Q: The target is twitching motility protein PilT from Nocardia: MNPAALSGVVLDLAAVRGWCRRDPYPHAIAWATVESGNTLIVPATVLTAARAQVPSDQLDILAALIDMPHTLVPTLDRRSAADVGARLVGVDDADPLLSAAHAVHEGISRRWHVLTARPMVLLGINSDVLTDTLP

The starting minibinder is: DEIIILFDDDVHVVVYDVSNGTIYVFLDDDGDILLIVVVRPDRTAYFFTDGDDLYILTVDRDGNVIDFIRFRLRN

Modelled complex:
Amino acid sequence: MNPAALSGVVLDLAAVRGWCRRDPYPHAIAWATVESGNTLIVPATVLTAARAQVPSDQLDILAALIDMPHTLVPTLDRRSAADVGARLVGVDDADPLLSAAHAVHEGISRRWHVLTARPMVLLGINSDVLTDTLP
Amino acid sequence: DEIIILFDDDVHVVVYDVSNGTIYVFLDDDGDILLIVVVRPDRTAYFFTDGDDLYILTVDRDGNVIDFIRFRLRN
Repeated sequence: MNPAALSGVVLDLAAVRGWCRRDPYPHAIAWATVESGNTLIVPATVLTAARAQVPSDQLDILAALIDMPHTLVPTLDRRSAADVGARLVGVDDADPLLSAAHAVHEGISRRWHVLTARPMVLLGINSDVLTDTLP
Repeated sequence: DEIIILFDDDVHVVVYDVSNGTIYVFLDDDGDILLIVVVRPDRTAYFFTDGDDLYILTVDRDGNVIDFIRFRLRN
């Protein structure tokens, strides 16, 4: 029996963009997580990237995700920014990976799955990360 | 005290198996989500909207309603 198996989920950029497009899987996972009384994590750097990329007609559904009481938007302070950056030392072209590295950090810290389209990229950042792959 | 969820004729269902249950997503022809059903061993939850409100209806194995929640969604 595994009564403590319930966990939150970390949404990377692809997951948040899929939510905004109303893709079925991100919505299914998000609402199942909420129903279980668990937390949705949208890392602040993921939110930043999503806000830059999401079309204006999807901003209301982005706000719905962010404004739900079950959603946390962790920021980077001095320590967490250094920890996230340390995972990218030696990675070729690190700038486009900043939000992915933040999502990995949040997933590792909580031992929660990161919902992602790019599990191999995330594993390259930290091989211990748990991923749930978008279809 | 009856809850009835009605669809247009053209409904598509996508099924996801997850570690502690099964998720059914009901879609219209445009790909918009009509209903999400989360089936767990001990209960089933139904997620649906009416206007600006999201409803979560949870029933136990015997069909008894154990929770009924309403959120106001932002537009």

A: All structures and outcomes here are computed, and none has been measured experimentally.

Q: Say we engineer p.Leu54Glu into the binder, which has no reliable pose yet. Gain, loss, or no real change in binding?

A: No real change is predicted. The pose stays uncertain, and Leu54 remains.

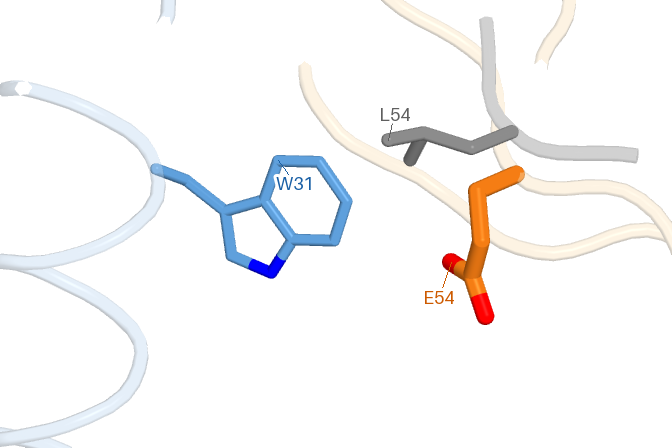
The binder's p.Leu54Glu near target Trp31, with the old side chain gray, the new one orange and target residues blue. These views use one predicted model apiece and draw its polar contacts as dashes; a bond that most other predictions lack is treated as absent in the text.

Q: How do p.Arg40Glu, p.Phe47His and p.Arg74Glu together change binding, with their original contacts unknown?

A: They erode predicted binding and are dropped. Without a dependable pose, the cause is unclear.

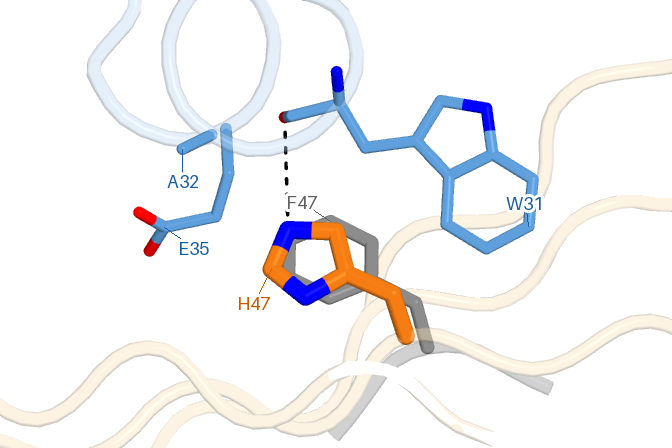
Replacement p.Phe47His near target Trp31, Ala32 and Glu35.

Q: And p.Leu73Ile, in a loop with no established contacts: good idea or bad?

A: Neither. Predicted binding holds steady, the pose remains unsettled, and the starting sequence stands.

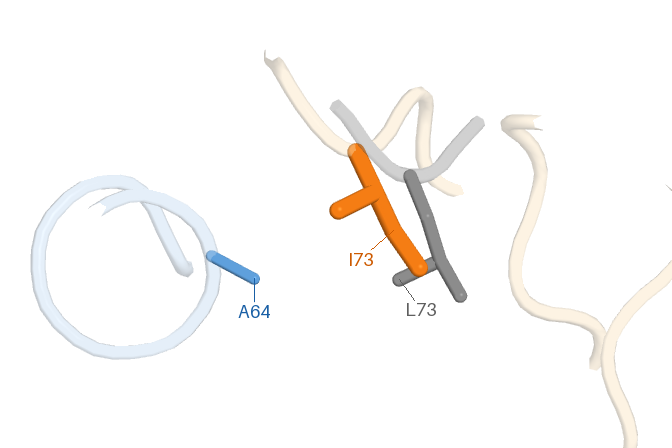
Replacement p.Leu73Ile near target Ala64.

Q: Say we combine p.Val38Ile, p.Leu54Glu and p.Ile69Val, all in strands without known contacts. Gain, loss, or no change?

A: A predicted gain, making this the working design. Binder Ile38 rests against target Ala32, Glu54 grazes target Trp31, and Val69 finds no lasting partner. Isoleucine's extra carbon may help cover the small alanine, but this step cannot separate the replacements.

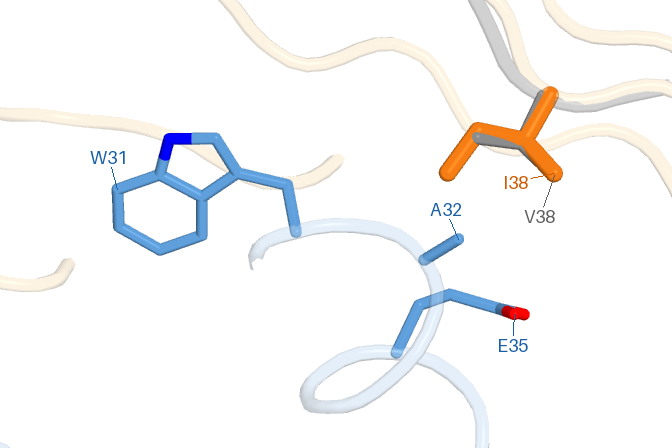
Replacement p.Val38Ile near target Trp31, Ala32 and Glu35.

Q: Binder Val18 brushes target Tyr25 and Ile29, while Phe71 lies against target Trp31. What do p.Val18Leu and p.Phe71His do?

A: They leave predicted binding as is, and neither is kept. Leu18 skims target Asn2 and Ile29. His71 loses the tryptophan contact, apparently at little cost in this design.

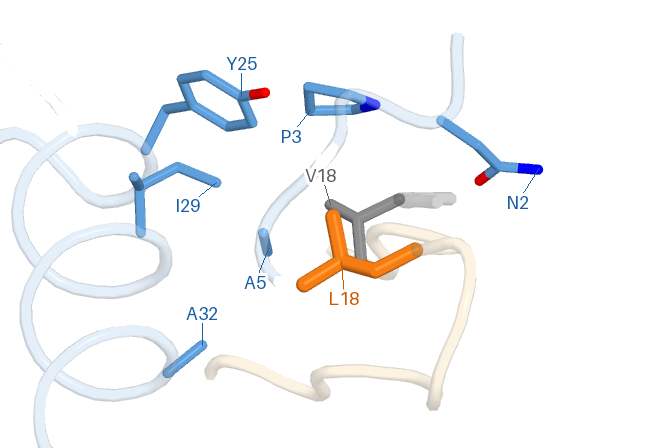
Replacement p.Val18Leu near target Asn2, Tyr25 and Ile29.

Q: Binder Phe47 sits against target Trp31 and Glu35. Is pairing p.Phe47Val with p.Val18Ile, at that lightly touching valine, a good idea?

A: Yes, predicted affinity rises sharply, and both are kept. Val47 retains target Trp31, Ile18 grazes target Ile29 and Ala32, and Ile38 gains target Glu35. Binder Tyr16 loses a hydrogen bond to target Tyr25's backbone, and Val25 leaves target Pro24. Less bulk at 47 may let the strands settle against the target helix, though either replacement could be responsible.

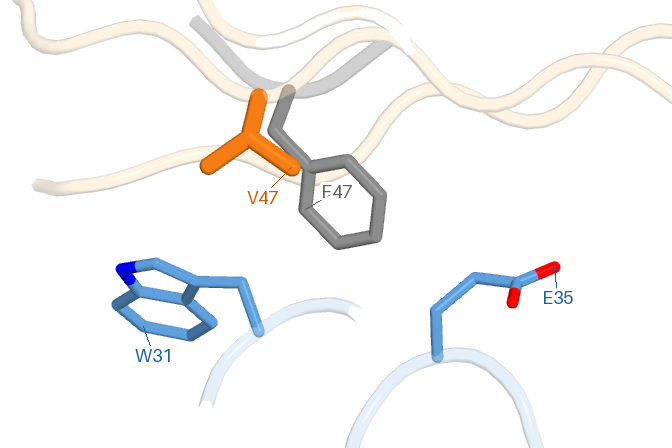
Replacement p.Phe47Val near target Trp31 and Glu35.

Q: Binder Leu73 now just reaches target Arg22 and Ala64. Say we revisit p.Leu73Ile: gain, loss, or no change?

A: A predicted gain, and it is carried forward. Ile73 nestles against target Trp31 and Ala64, while Phe71 adds target His70. Branching near the backbone may suit this spot once the binder has a defined pose.

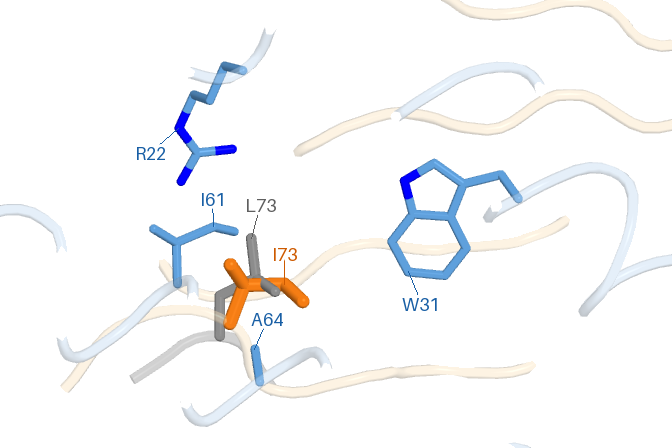
Replacement p.Leu73Ile near target Arg22, Trp31, Ile61 and Ala64.

Q: Binder Phe71 contacts target Trp31, Val34 and His70. How does p.Phe71Arg change binding?

A: It erodes predicted binding, so Phe71 stays. Arg71 only skims target Met68, and contacts shift elsewhere. A flexible, charged chain probably suits this largely nonpolar patch poorly, whereas the histidine tolerated earlier at least offers a ring.

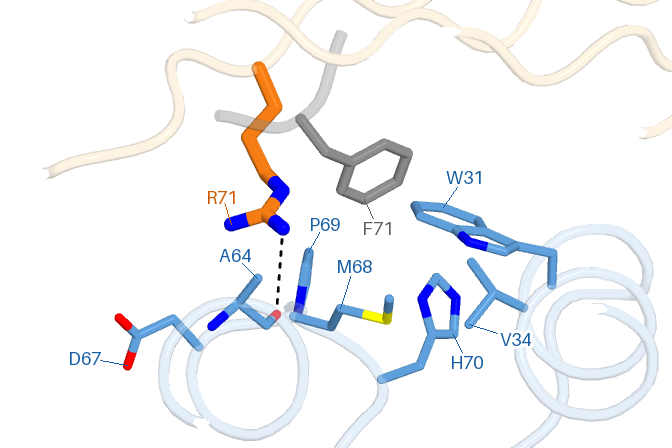
Replacement p.Phe71Arg near target Trp31, Val34, Met68 and His70.

Q: Is p.Ile73Val, shortening the binder's contact with target Trp31 and Ala64, good or bad?

A: Neither; predicted binding holds steady, and Ile73 stays. Valine retains only target Ala64, suggesting that the shared branched shape matters more than reaching the tryptophan.

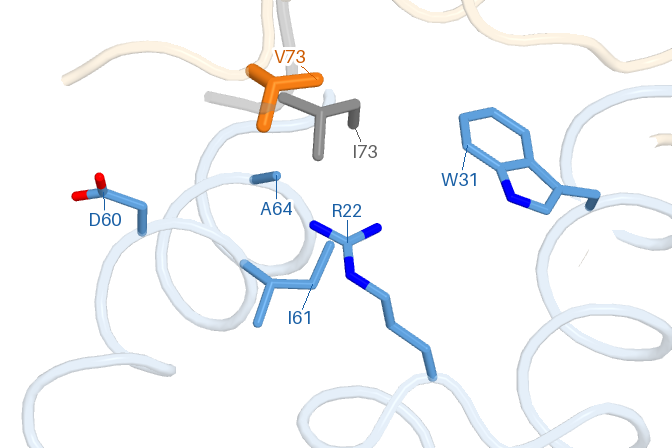
Replacement p.Ile73Val near target Trp31, Ile61 and Ala64.

Q: Say we introduce p.Arg74Gly, where the binder's arginine has no consistent partner. Gain or loss?

A: No real change is predicted, and it is not adopted. Gly74 just brushes target Asp60, so this side chain seems dispensable.

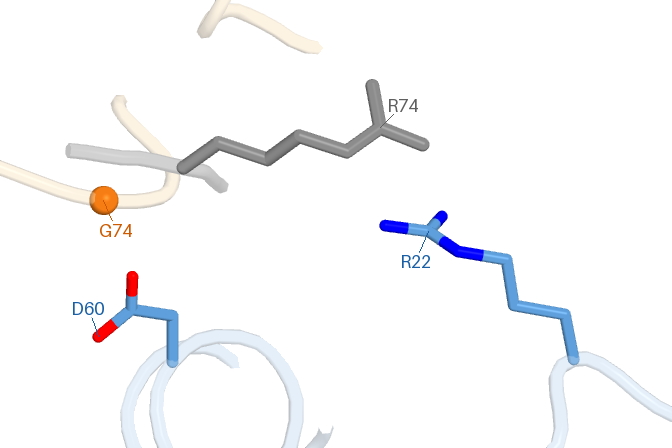
Replacement p.Arg74Gly near target Arg22 and Asp60.

Q: Binder Thr49, on a strand, also lacks a regular contact. What does p.Thr49Glu do?

A: It boosts predicted binding and joins the working design. Glu49 forms a salt bridge with target Arg22, likely because it supplies both the reach and the negative charge that threonine lacks.

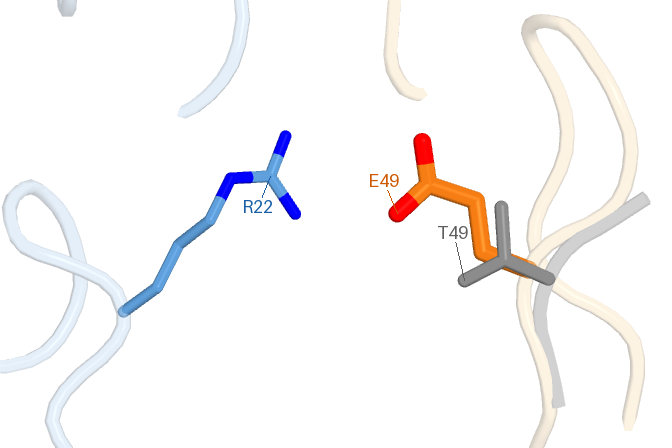
Replacement p.Thr49Glu near target Arg22.

Q: Binder Arg72 grazes target Ala64, and Arg74 now sits near the similarly charged target Arg22. Are p.Arg72Lys and p.Arg74Lys a good idea?

A: Predicted binding holds steady, so both arginines remain. The lysines preserve the light touch and the possible repulsion, as conserved charges might, although Ile73 loses target Ala64.

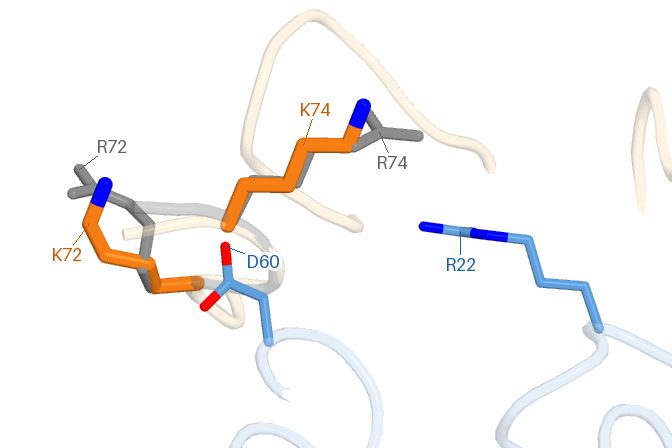
Replacements p.Arg74Lys and p.Arg72Lys with target Arg22 and Asp60.

Q: Say we combine p.Tyr16Val, p.Phe71Met and p.Arg74Ala. Binder Tyr16 covers target Pro24, Tyr25 and Ala28; Phe71 meets target Trp31, Val34 and His70; Arg74 neighbors target Arg22. Gain or loss?

A: A large predicted loss, and all are dropped. Val16 loses target Pro24, Met71 keeps only target Trp31, and Ala74 skims target Ala63 and Asp67. Ile73 also leaves target Ile61. Removing two broad aromatic surfaces plausibly outweighs new packing elsewhere, though individual effects are unresolved.

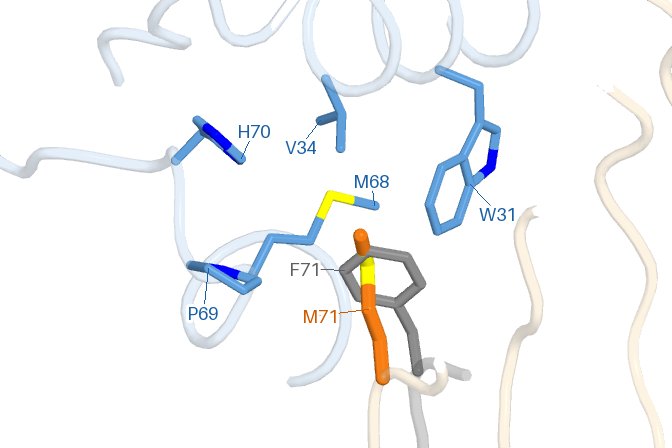
Replacement p.Phe71Met near target Trp31, Val34 and His70.

Q: Binder Ile38 lies against target Ala32 and Glu35, Ile73 against target Ile61 and Ala64, and Arg74 near target Arg22. How do p.Ile38Glu, p.Ile73Tyr and p.Arg74Gly change binding?

A: They severely erode predicted binding and are discarded. Glu38 keeps its packing and hydrogen-bonds to target Ala32's backbone, but puts negative charge beside target Glu35, against which binder Arg40 stops packing. Tyr73 retains only target Ala64, and Gly74 brushes target Asp60 and Asp67. Repulsion at 38 and bulk at 73 are the likelier causes, since Gly74 alone was tolerated earlier.

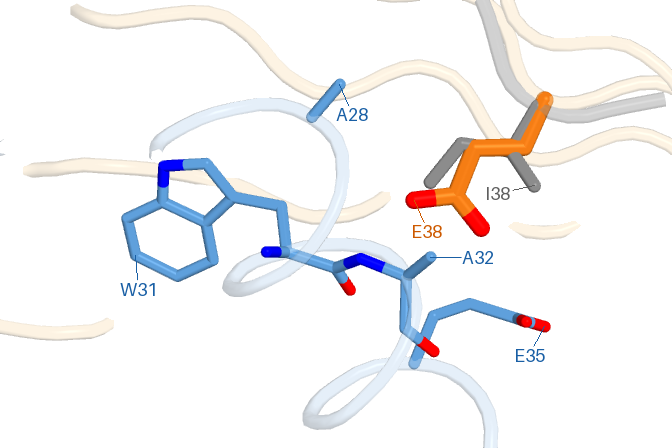
Replacement p.Ile38Glu near target Ala32 and Glu35.

Q: Binder Ile23 rests on target Ala28. Is p.Ile23Val good or bad?

A: Neither, really. Predicted binding holds steady, and Ile23 stays. Valine appears long enough to keep that contact, with some reshuffling around target Trp31 and Glu35.

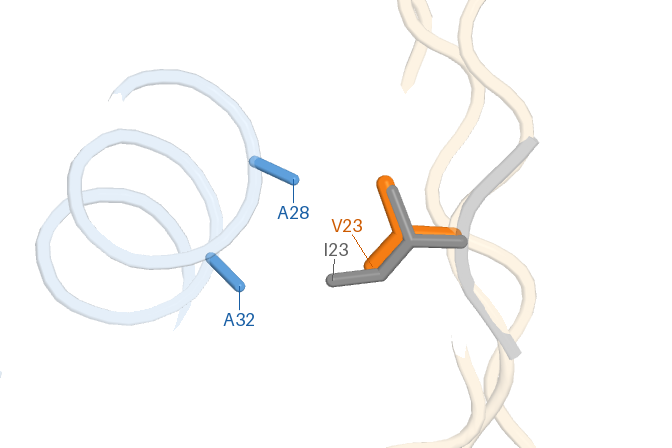
Replacement p.Ile23Val near target Ala28 and Ala32.

Q: Say we make p.Arg72Lys alone, where the binder lightly touches target Ala64. Gain or loss?

A: No real change is predicted, so Arg72 remains. Lysine makes the same glancing contact, suggesting a peripheral position.

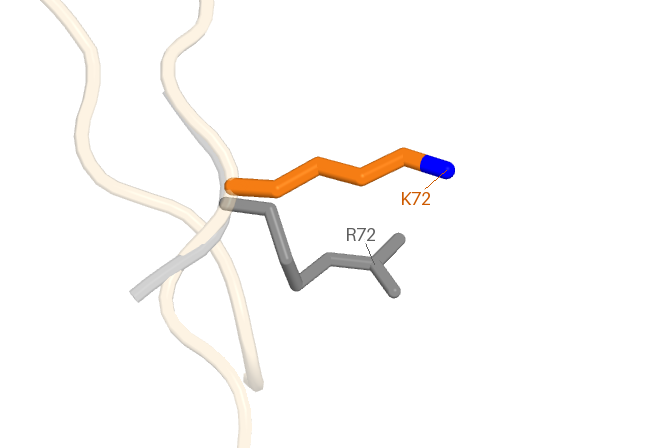
Replacement p.Arg72Lys, with no target residue close enough to be drawn.

Q: Binder Gly21 has no stable contact. What does p.Gly21Met do?

A: It leaves predicted binding as is and is not kept. Met21 reaches target Ala32, and other contacts appear, but Ile38 and Arg40 stop packing against target Glu35, and Ile73 leaves target Ile61. These gains and losses may cancel.

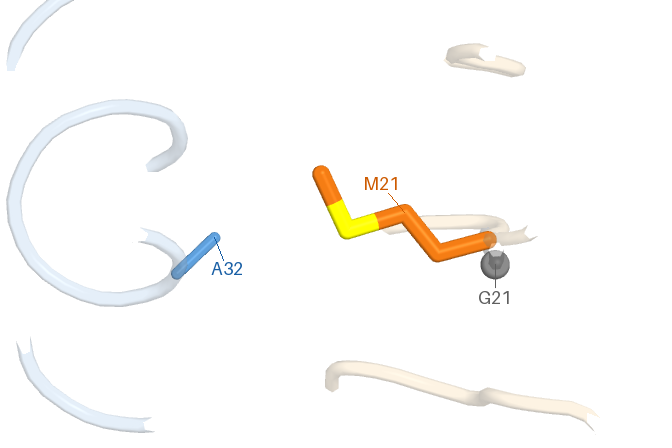
Replacement p.Gly21Met near target Ala32.

Q: Which design comes out best overall?

A: The working design carrying p.Val18Ile, p.Val38Ile, p.Phe47Val, p.Thr49Glu, p.Leu54Glu, p.Ile69Val and p.Leu73Ile. It is predicted to bind far better than the start, with a confidently modelled interface.

Its sequence is: DEIIILFDDDVHVVVYDISNGTIYVFLDDDGDILLIVIVRPDRTAYVFEDGDDEYILTVDRDGNVIDFVRFRIRN

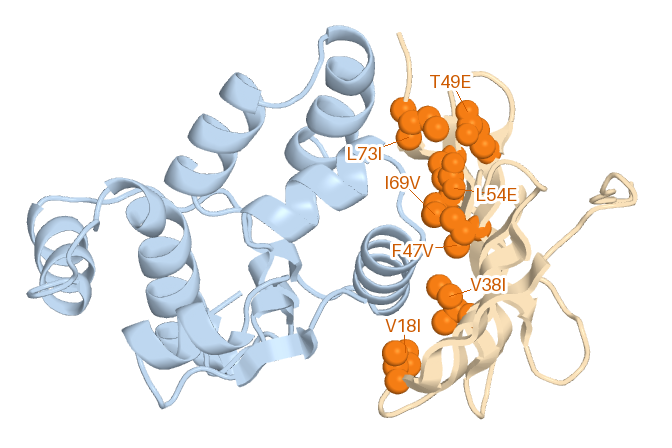
The final complex, with the target pale blue, the binder pale orange and side chains that differ from the start as orange spheres.

Q: What does this target want from a binder?

A: The predictions favor mostly nonpolar strands laid across its helices. Binder Val47, Ile56, Phe71 and, through packing, Glu54 surround target Trp31, with Phe71 also covering target Val34 and His70. Binder Tyr16 spans target Pro24, Tyr25 and Ala28, supported by Leu27 and Ile23, while Ile33 and Ile36 meet target His27. Compact, branched hydrophobic side chains suit binder 38, over target Ala32, and 73, beside target Ile61 and Ala64.

They also favor complementary charges around that core. Binder Glu49 pairs with target Arg22, and binder Arg40 and Arg43 with target Glu35. Arg40 additionally hydrogen-bonds to target Ser36 and Ala32's backbone. Binder positions 21, 72 and 74 tolerate the single replacements tried.

The clearest thing to avoid is arginine at binder 71. On evidence from combined replacements only, the predictions also argue against losing the rings at 16 and 71 together, an acid at 38, and a bulky ring at 73.